# Fitting a nanobody to a Lar family protein

The starting design is a nanobody whose three binding loops, the CDRs, rest on a loop-rich face of its target, a Lar family restriction alleviation protein from Actinomycetes. Every structure and binding effect here comes from computation, not experiment.

Target sequence: MTNNKGGLHCRVCGLLQSEPPWGEDGKDPSYEICDCCGVEFGYEDATPAGVVRARKKWRESGYRWVESSARPEGWDPAEQLQYAWHVDGLEAE

Starting nanobody: QVQLQESGGGLVQPGGSLRLSCAASGFTFSSDLMSWVRQAPGEGREWVSSISKSGGYTFYADSVKGRFTIARDNVKNTLYLLMDSLKSDDTAVYYCAKDVSGGYLKKNAGYWGQGTQVTVSS

Here is the predicted structure of the unmutated complex.
Amino acid sequence: MTNNKGGLHCRVCGLLQSEPPWGEDGKDPSYEICDCCGVEFGYEDATPAGVVRARKKWRESGYRWVESSARPEGWDPAEQLQYAWHVDGLEAE
Amino acid sequence: QVQLQESGGGLVQPGGSLRLSCAASGFTFSSDLMSWVRQAPGEGREWVSSISKSGGYTFYADSVKGRFTIARDNVKNTLYLLMDSLKSDDTAVYYCAKDVSGGYLKKNAGYWGQGTQVTVSS
Repeated sequence: MTNNKGGLHCRVCGLLQSEPPWGEDGKDPSYEICDCCGVEFGYEDATPAGVVRARKKWRESGYRWVESSARPEGWDPAEQLQYAWHVDGLEAE
Repeated sequence: QVQLQESGGGLVQPGGSLRLSCAASGFTFSSDLMSWVRQAPGEGREWVSSISKSGGYTFYADSVKGRFTIARDNVKNTLYLLMDSLKSDDTAVYYCAKDVSGGYLKKNAGYWGQGTQVTVSS
């Protein structure tokens, strides 16, 4: 099971990034903006509660891409969310 | 238009070293995550290593940590894999790959080169 703390994936939506959102150790935010969910890495996504809140907003938008030209054909948000940061007991679904 | 050409493979004894190169063209190399993946006969492709677009962050599969070093030259548009302490289990075709790691990919991600064969004799 891959933990996203030092990974290459957006904590909110799971989109693969060209720079890690939080460095190798989960402490160095890139301050880039996710092309999918629109979160800026370094603020709301710093905490599990913030990630869950941002994900809820994104889900309520209909899983809309901020940069729609980057969305692949046949895109499935459930498949992408497998790579997002999931914290036990905080995801109310 | 995306072109990736791997080179540097060959036959090597266990414990030996090889340096792989990948020449890239047809895209803005410095804007993309770059990776090495490998495929042994009869197996699926296995992710080996990735390097962020800046070159500032590197990631390795557990099976190669401490033995392989990934690097990139964004001026020459070239990706490298320095392989030390090679084992028979490292025998595979190695592919240079654009925007490939675990997870869901952006549109037009997932380009691969032709591969270069690495064979570690037992």

Numbering is sequential along each chain, and residues are the binder's unless marked as the target's.

In CDR1, L33 lies against target L8 and L16. In CDR2, S52 and S54 hydrogen-bond to target E19, while K53 pairs backbones with target S18 and forms a salt bridge to target E32. Y57 covers target P20, G23 and E24, and F59 meets target L8 and P20. In CDR3, Y104 rests on target W75, E79 and Q80.

## The CDR2 and CDR3 contact patches

What is the expected affinity change for the S52K and Y104W variant?

Prediction: A large decrease. No reliable bound arrangement emerges, so new contacts are unknown. Lysine may crowd target E19 despite its complementary charge, or tryptophan may fit poorly beside target W75. The start remains the incumbent, the best design so far, on which each step builds.

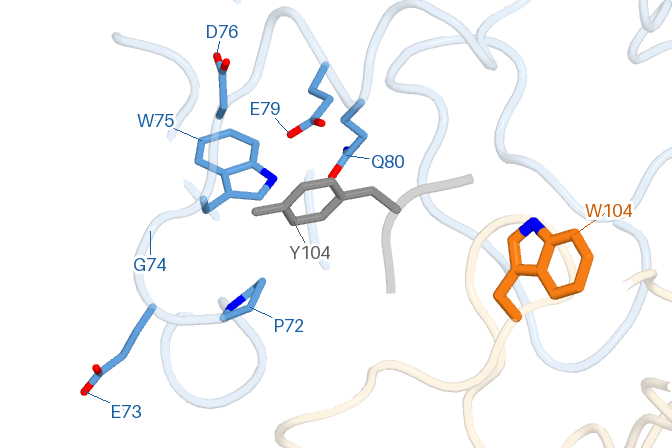
Y104W overlaid on the earlier pose near target W75, E79 and Q80, with the old side chain gray, the new orange and target residues blue. Only one of the repeated predictions is pictured each time, with dashes for its possible hydrogen bonds; the text counts only contacts that most of the models share.

Should I expect K106H with N108Y to leave binding intact, or change it?

Prediction: Change it, for the better. N108 has no steady partner, whereas Y108 lies against target P72 and W75 and hydrogen-bonds to the target D76 backbone. Position 106 trades a glancing contact with target L16 for one with target E79. The nanobody shifts, bringing Y104 onto target L16. Neither mutation is isolated, and both carry forward.

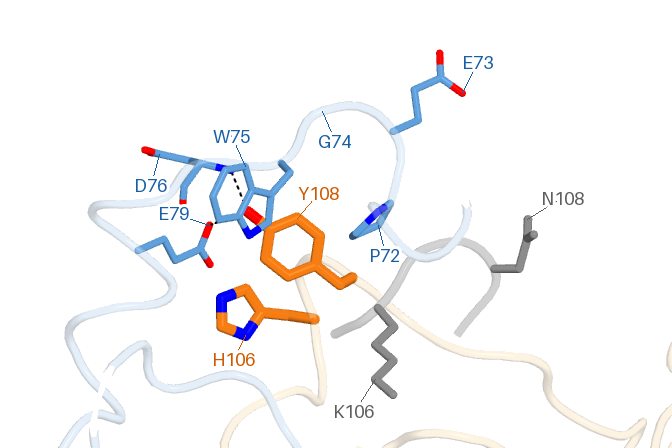
N108Y and K106H near target P72, W75, D76 and E79, with the old binder overlaid on the new pose.

Does S52R improve complementarity at the interface?

Prediction: No, binding worsens sharply. Serine sits against target E19, and the arginine variant cannot be placed with confidence. Space probably matters more here than an opposite charge.

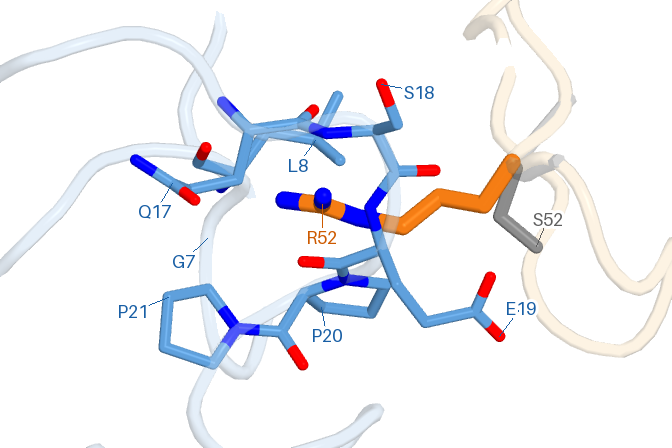
S52R overlaid on the earlier pose beside target S18, E19 and P20.

How is affinity expected to change with Y57I?

Prediction: It falls steeply. The incumbent's tyrosine spans target E19, P20, G23 and E24, while the variant has no dependable pose. A shorter, branched side chain presumably cannot replace a flat ring across this loop.

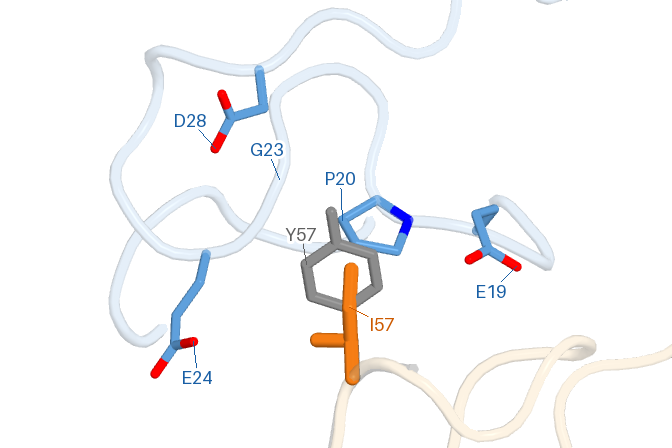
Y57I overlaid on the earlier pose near target E19, P20, G23 and E24.

Should S52T with Y108N preserve binding, or alter it?

Prediction: Alter it, much for the worse. No convincing complex results. Threonine adds a methyl group beside target E19, and asparagine removes the ring against target P72 and W75. Either or both could be responsible.

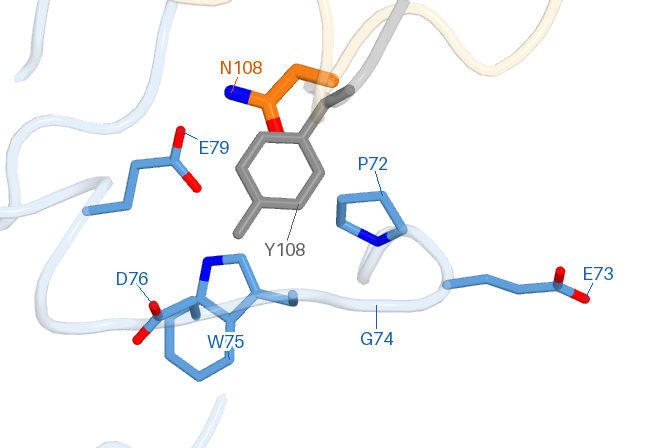
Y108N with target P72, W75 and D76.

Does K107T make a better match to the target?

Prediction: No, binding is about the same. Threonine settles against target E79, which lysine only grazes, while Y57 loses contact with target E19. The changes may offset each other, and the incumbent keeps K107.

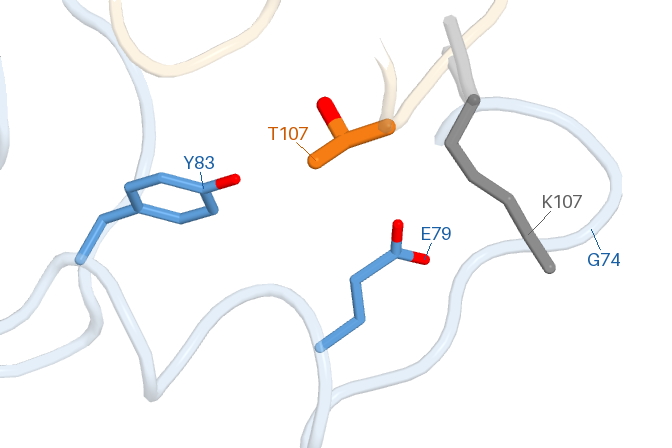
K107T with target G74, E79 and Y83.

What affinity change is expected from G56K with Y108N?

Prediction: None to speak of, so the incumbent stays. Position 108 gives up target P72, W75 and D76, while K56 brushes target E19, where glycine has no steady contact. Either lysine compensates, or Y108 matters less than its contacts suggest.

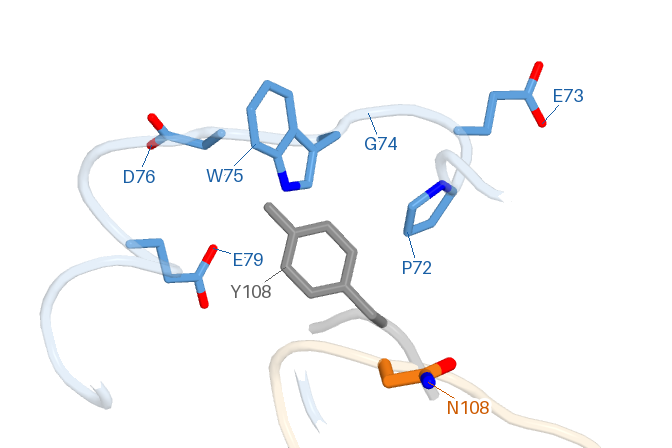
Y108N alongside the target loop from P72 to D76.

Should I expect Y57W to leave binding as it is?

Prediction: No, it changes for the worse. Tryptophan keeps target P20, G23 and E24 but exchanges target E19 for D28. It costs less than isoleucine, suggesting that this surface favors a ring, preferably of tyrosine's shape.

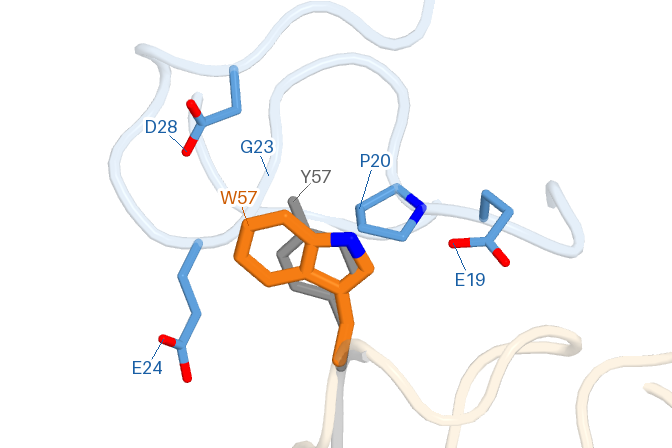
Y57W with target E19, P20, G23, E24 and D28.

Do S52N and S54K together improve the fit?

Prediction: No, binding worsens greatly. Both serines engage target E19, S54 through backbone and side-chain hydrogen bonds. The variant yields no trustworthy pose, perhaps because larger residues cannot cradle that glutamate.

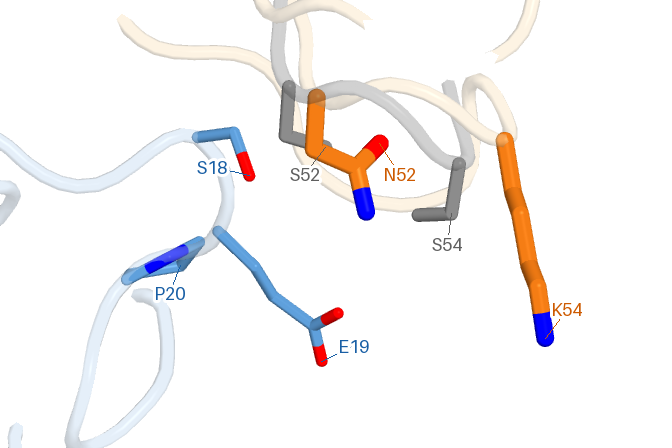
S52N and S54K with target S18, E19 and P20.

What should happen to affinity with Y108D?

Prediction: It decreases. Aspartate loses tyrosine's hold on target P72, W75 and D76, and Y104 leaves target L16. New hydrogen bonds, from S101 to target H9 and from the Y104 backbone to target Y83, apparently fall short. A negative charge may also be unwelcome near this acidic stretch.

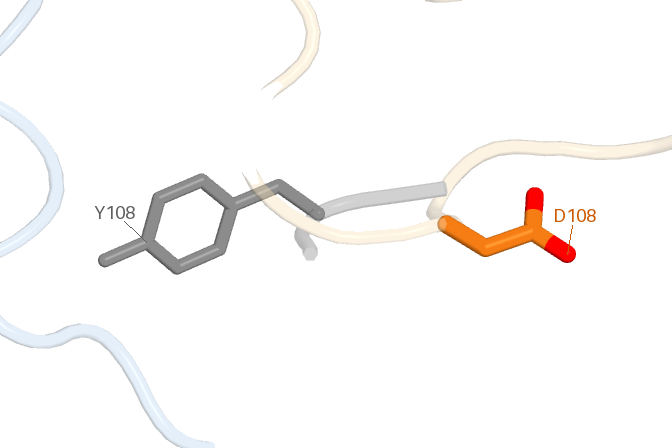
Y108D, with the old binder overlaid on the new pose.

Will S52N with F59Y leave binding intact, or change it?

Prediction: Change it, greatly for the worse. In the incumbent, S52 meets target E19 and F59 meets target L8; the variant's placement is uncertain. Earlier steps cast suspicion on position 52, but the added hydroxyl at 59 may contribute.

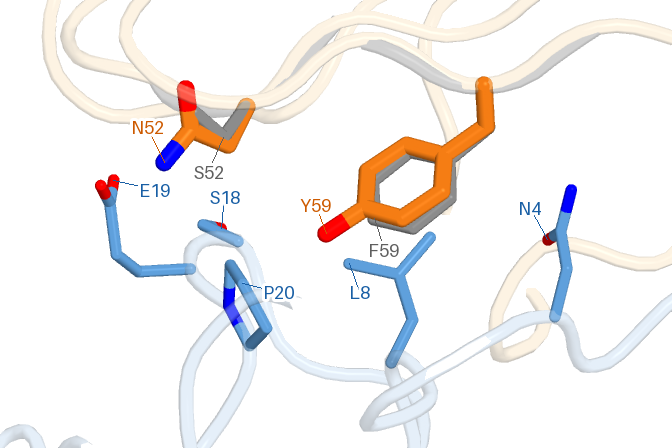
F59Y and S52N overlaid on the earlier pose near target L8, E19 and P20.

## The target's leucine patch and its surroundings

Does S101H improve complementarity with the target?

Prediction: Yes, binding improves. Serine contacts only target L16, whereas histidine reaches target L8 too. Its ring plausibly buries more of this hydrophobic patch. H101 joins the incumbent.

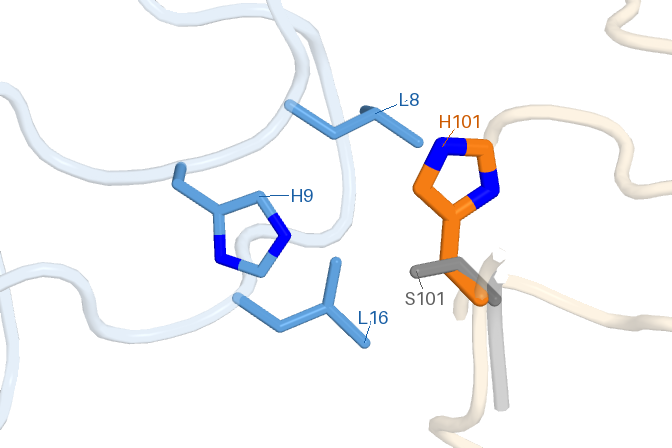
S101H with target L8, H9 and L16.

What is the expected affinity change for S31I with Y108F?

Prediction: A decrease. Position 31 keeps its backbone hydrogen bond to target S18. F108 still meets target P72 but lacks the hydrogen bond that Y108 now makes to target E79. The missing hydroxyl is a plausible cause, though S31I may share the blame.

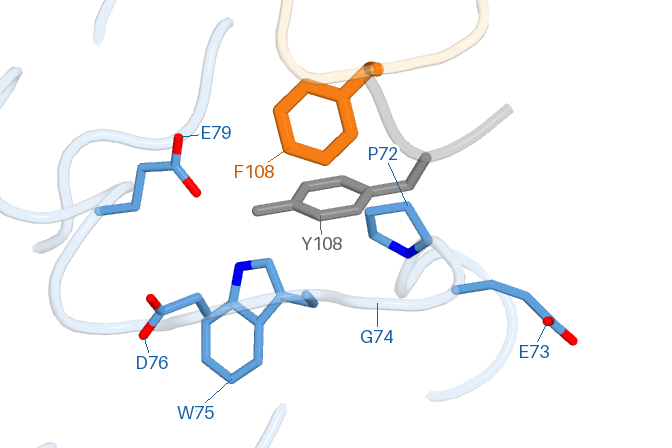
Y108F with target P72, W75 and E79.

Should S52T alone leave binding undisturbed?

Prediction: No, it changes for the worse. Threonine still sits against target E19, but L33 loses target L16. Even one extra methyl group seems to unsettle neighboring packing.

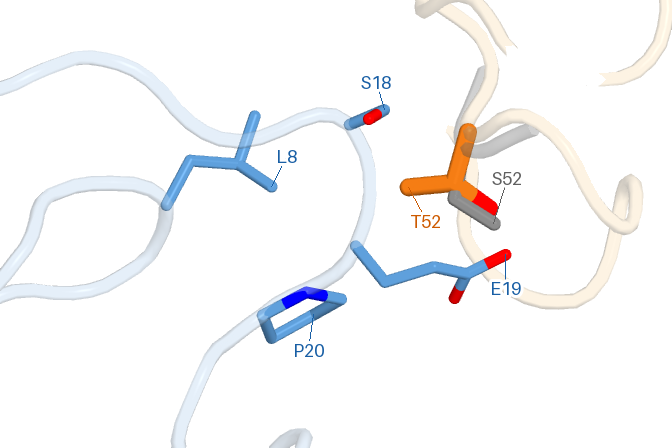
S52T with target L8, S18, E19 and P20.

Do D32T and G56K give a better-matched interface?

Prediction: Yes, binding improves, and both carry forward. Position 32 only skims target S18 before and after, and K56 adds a faint touch on target E19. Elsewhere, hydrogen bonds form from the K53 backbone to target E19 and from Y108 to the target D76 backbone, while S31 loses its bond to target S18. Direct contacts explain little, though a more positive binder may suit this acidic target.

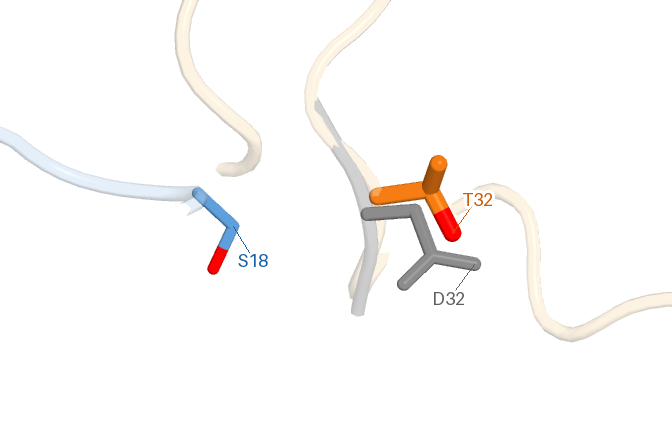
D32T beside target S18.

How should affinity respond to S54L with H101I?

Prediction: With a large drop. The variant has no credible pose. Leucine removes a hydroxyl that bonds to target E19, and isoleucine replaces the ring on target L8 and L16. Their costs cannot be separated.

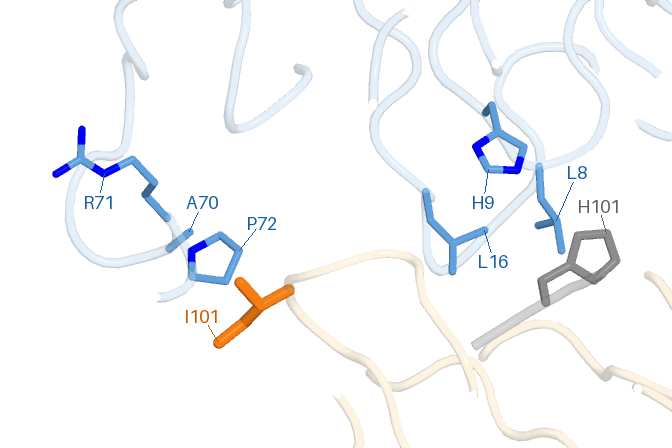
H101I overlaid on the earlier pose near target L8, H9 and L16.

Should I expect V100L to preserve binding, or change it?

Prediction: Change it, for the worse. Both side chains merely graze target L16, so contacts do not explain the loss. The nanobody shifts, suggesting that valine helps position CDR3.

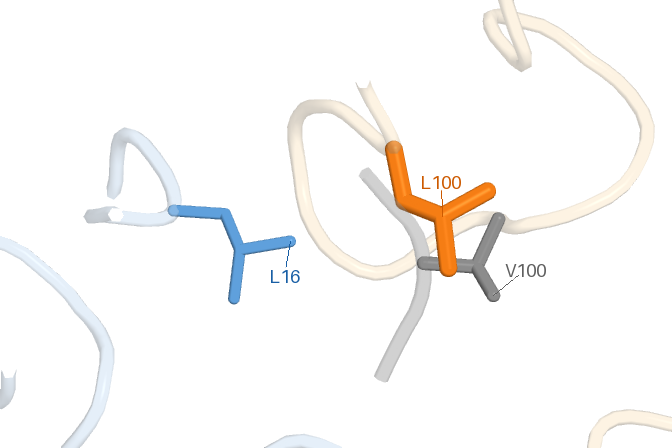
V100L beside target L16.

Does H101P with A109G improve complementarity?

Prediction: No, binding worsens. Proline keeps target L16 but loses target L8, and position 109 has no steady partner either way. K56 gains a salt bridge and Y57 a hydrogen bond to target D28, and F59 reaches target P20. Lost leucine coverage or altered loop flexibility may outweigh these gains.

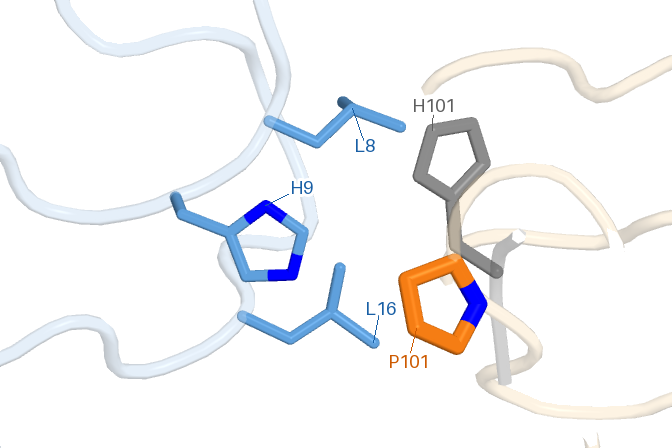
H101P with target L8, H9 and L16.

## The whole interface

The best design carries D32T, G56K, S101H, K106H and N108Y. Its predicted binding is far better than the start's, with moderate confidence in the modelled interface.

Best sequence: QVQLQESGGGLVQPGGSLRLSCAASGFTFSSTLMSWVRQAPGEGREWVSSISKSGKYTFYADSVKGRFTIARDNVKNTLYLLMDSLKSDDTAVYYCAKDVHGGYLHKYAGYWGQGTQVTVSS

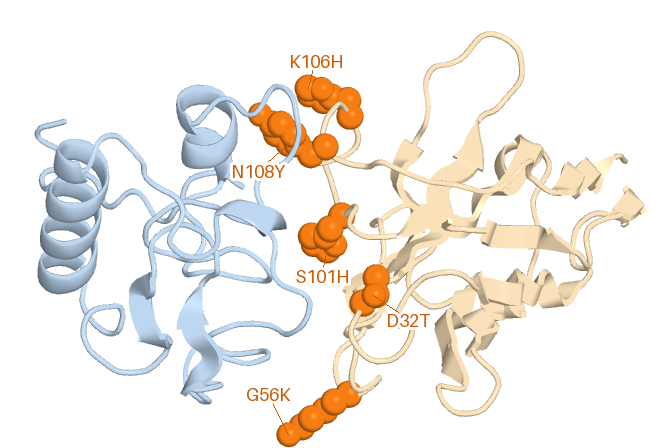
The final complex, with the target pale blue, the binder pale orange and side chains that differ from the start as orange spheres.

Around target E19, the predictions favor small hydrogen-bonding side chains: serine at 52 and, less certainly because it changes only in pairs, at 54. Beside them, K53 reaches target E32, and tyrosine is preferred at 57 across the target P20 loop.

Target L8 and L16 are best covered by histidine at 101, alongside L33, F59 and Y104. Tyrosine at 108 offers a ring for target P72 and W75 and hydrogen bonds for target D76 and E79, although asparagine is tolerated there when paired with G56K. K106H and D32T have support only within their pairs.

The predictions argue against enlarging position 52, even with a complementary charge, and against isoleucine or tryptophan at 57, leucine at 100 and aspartate at 108.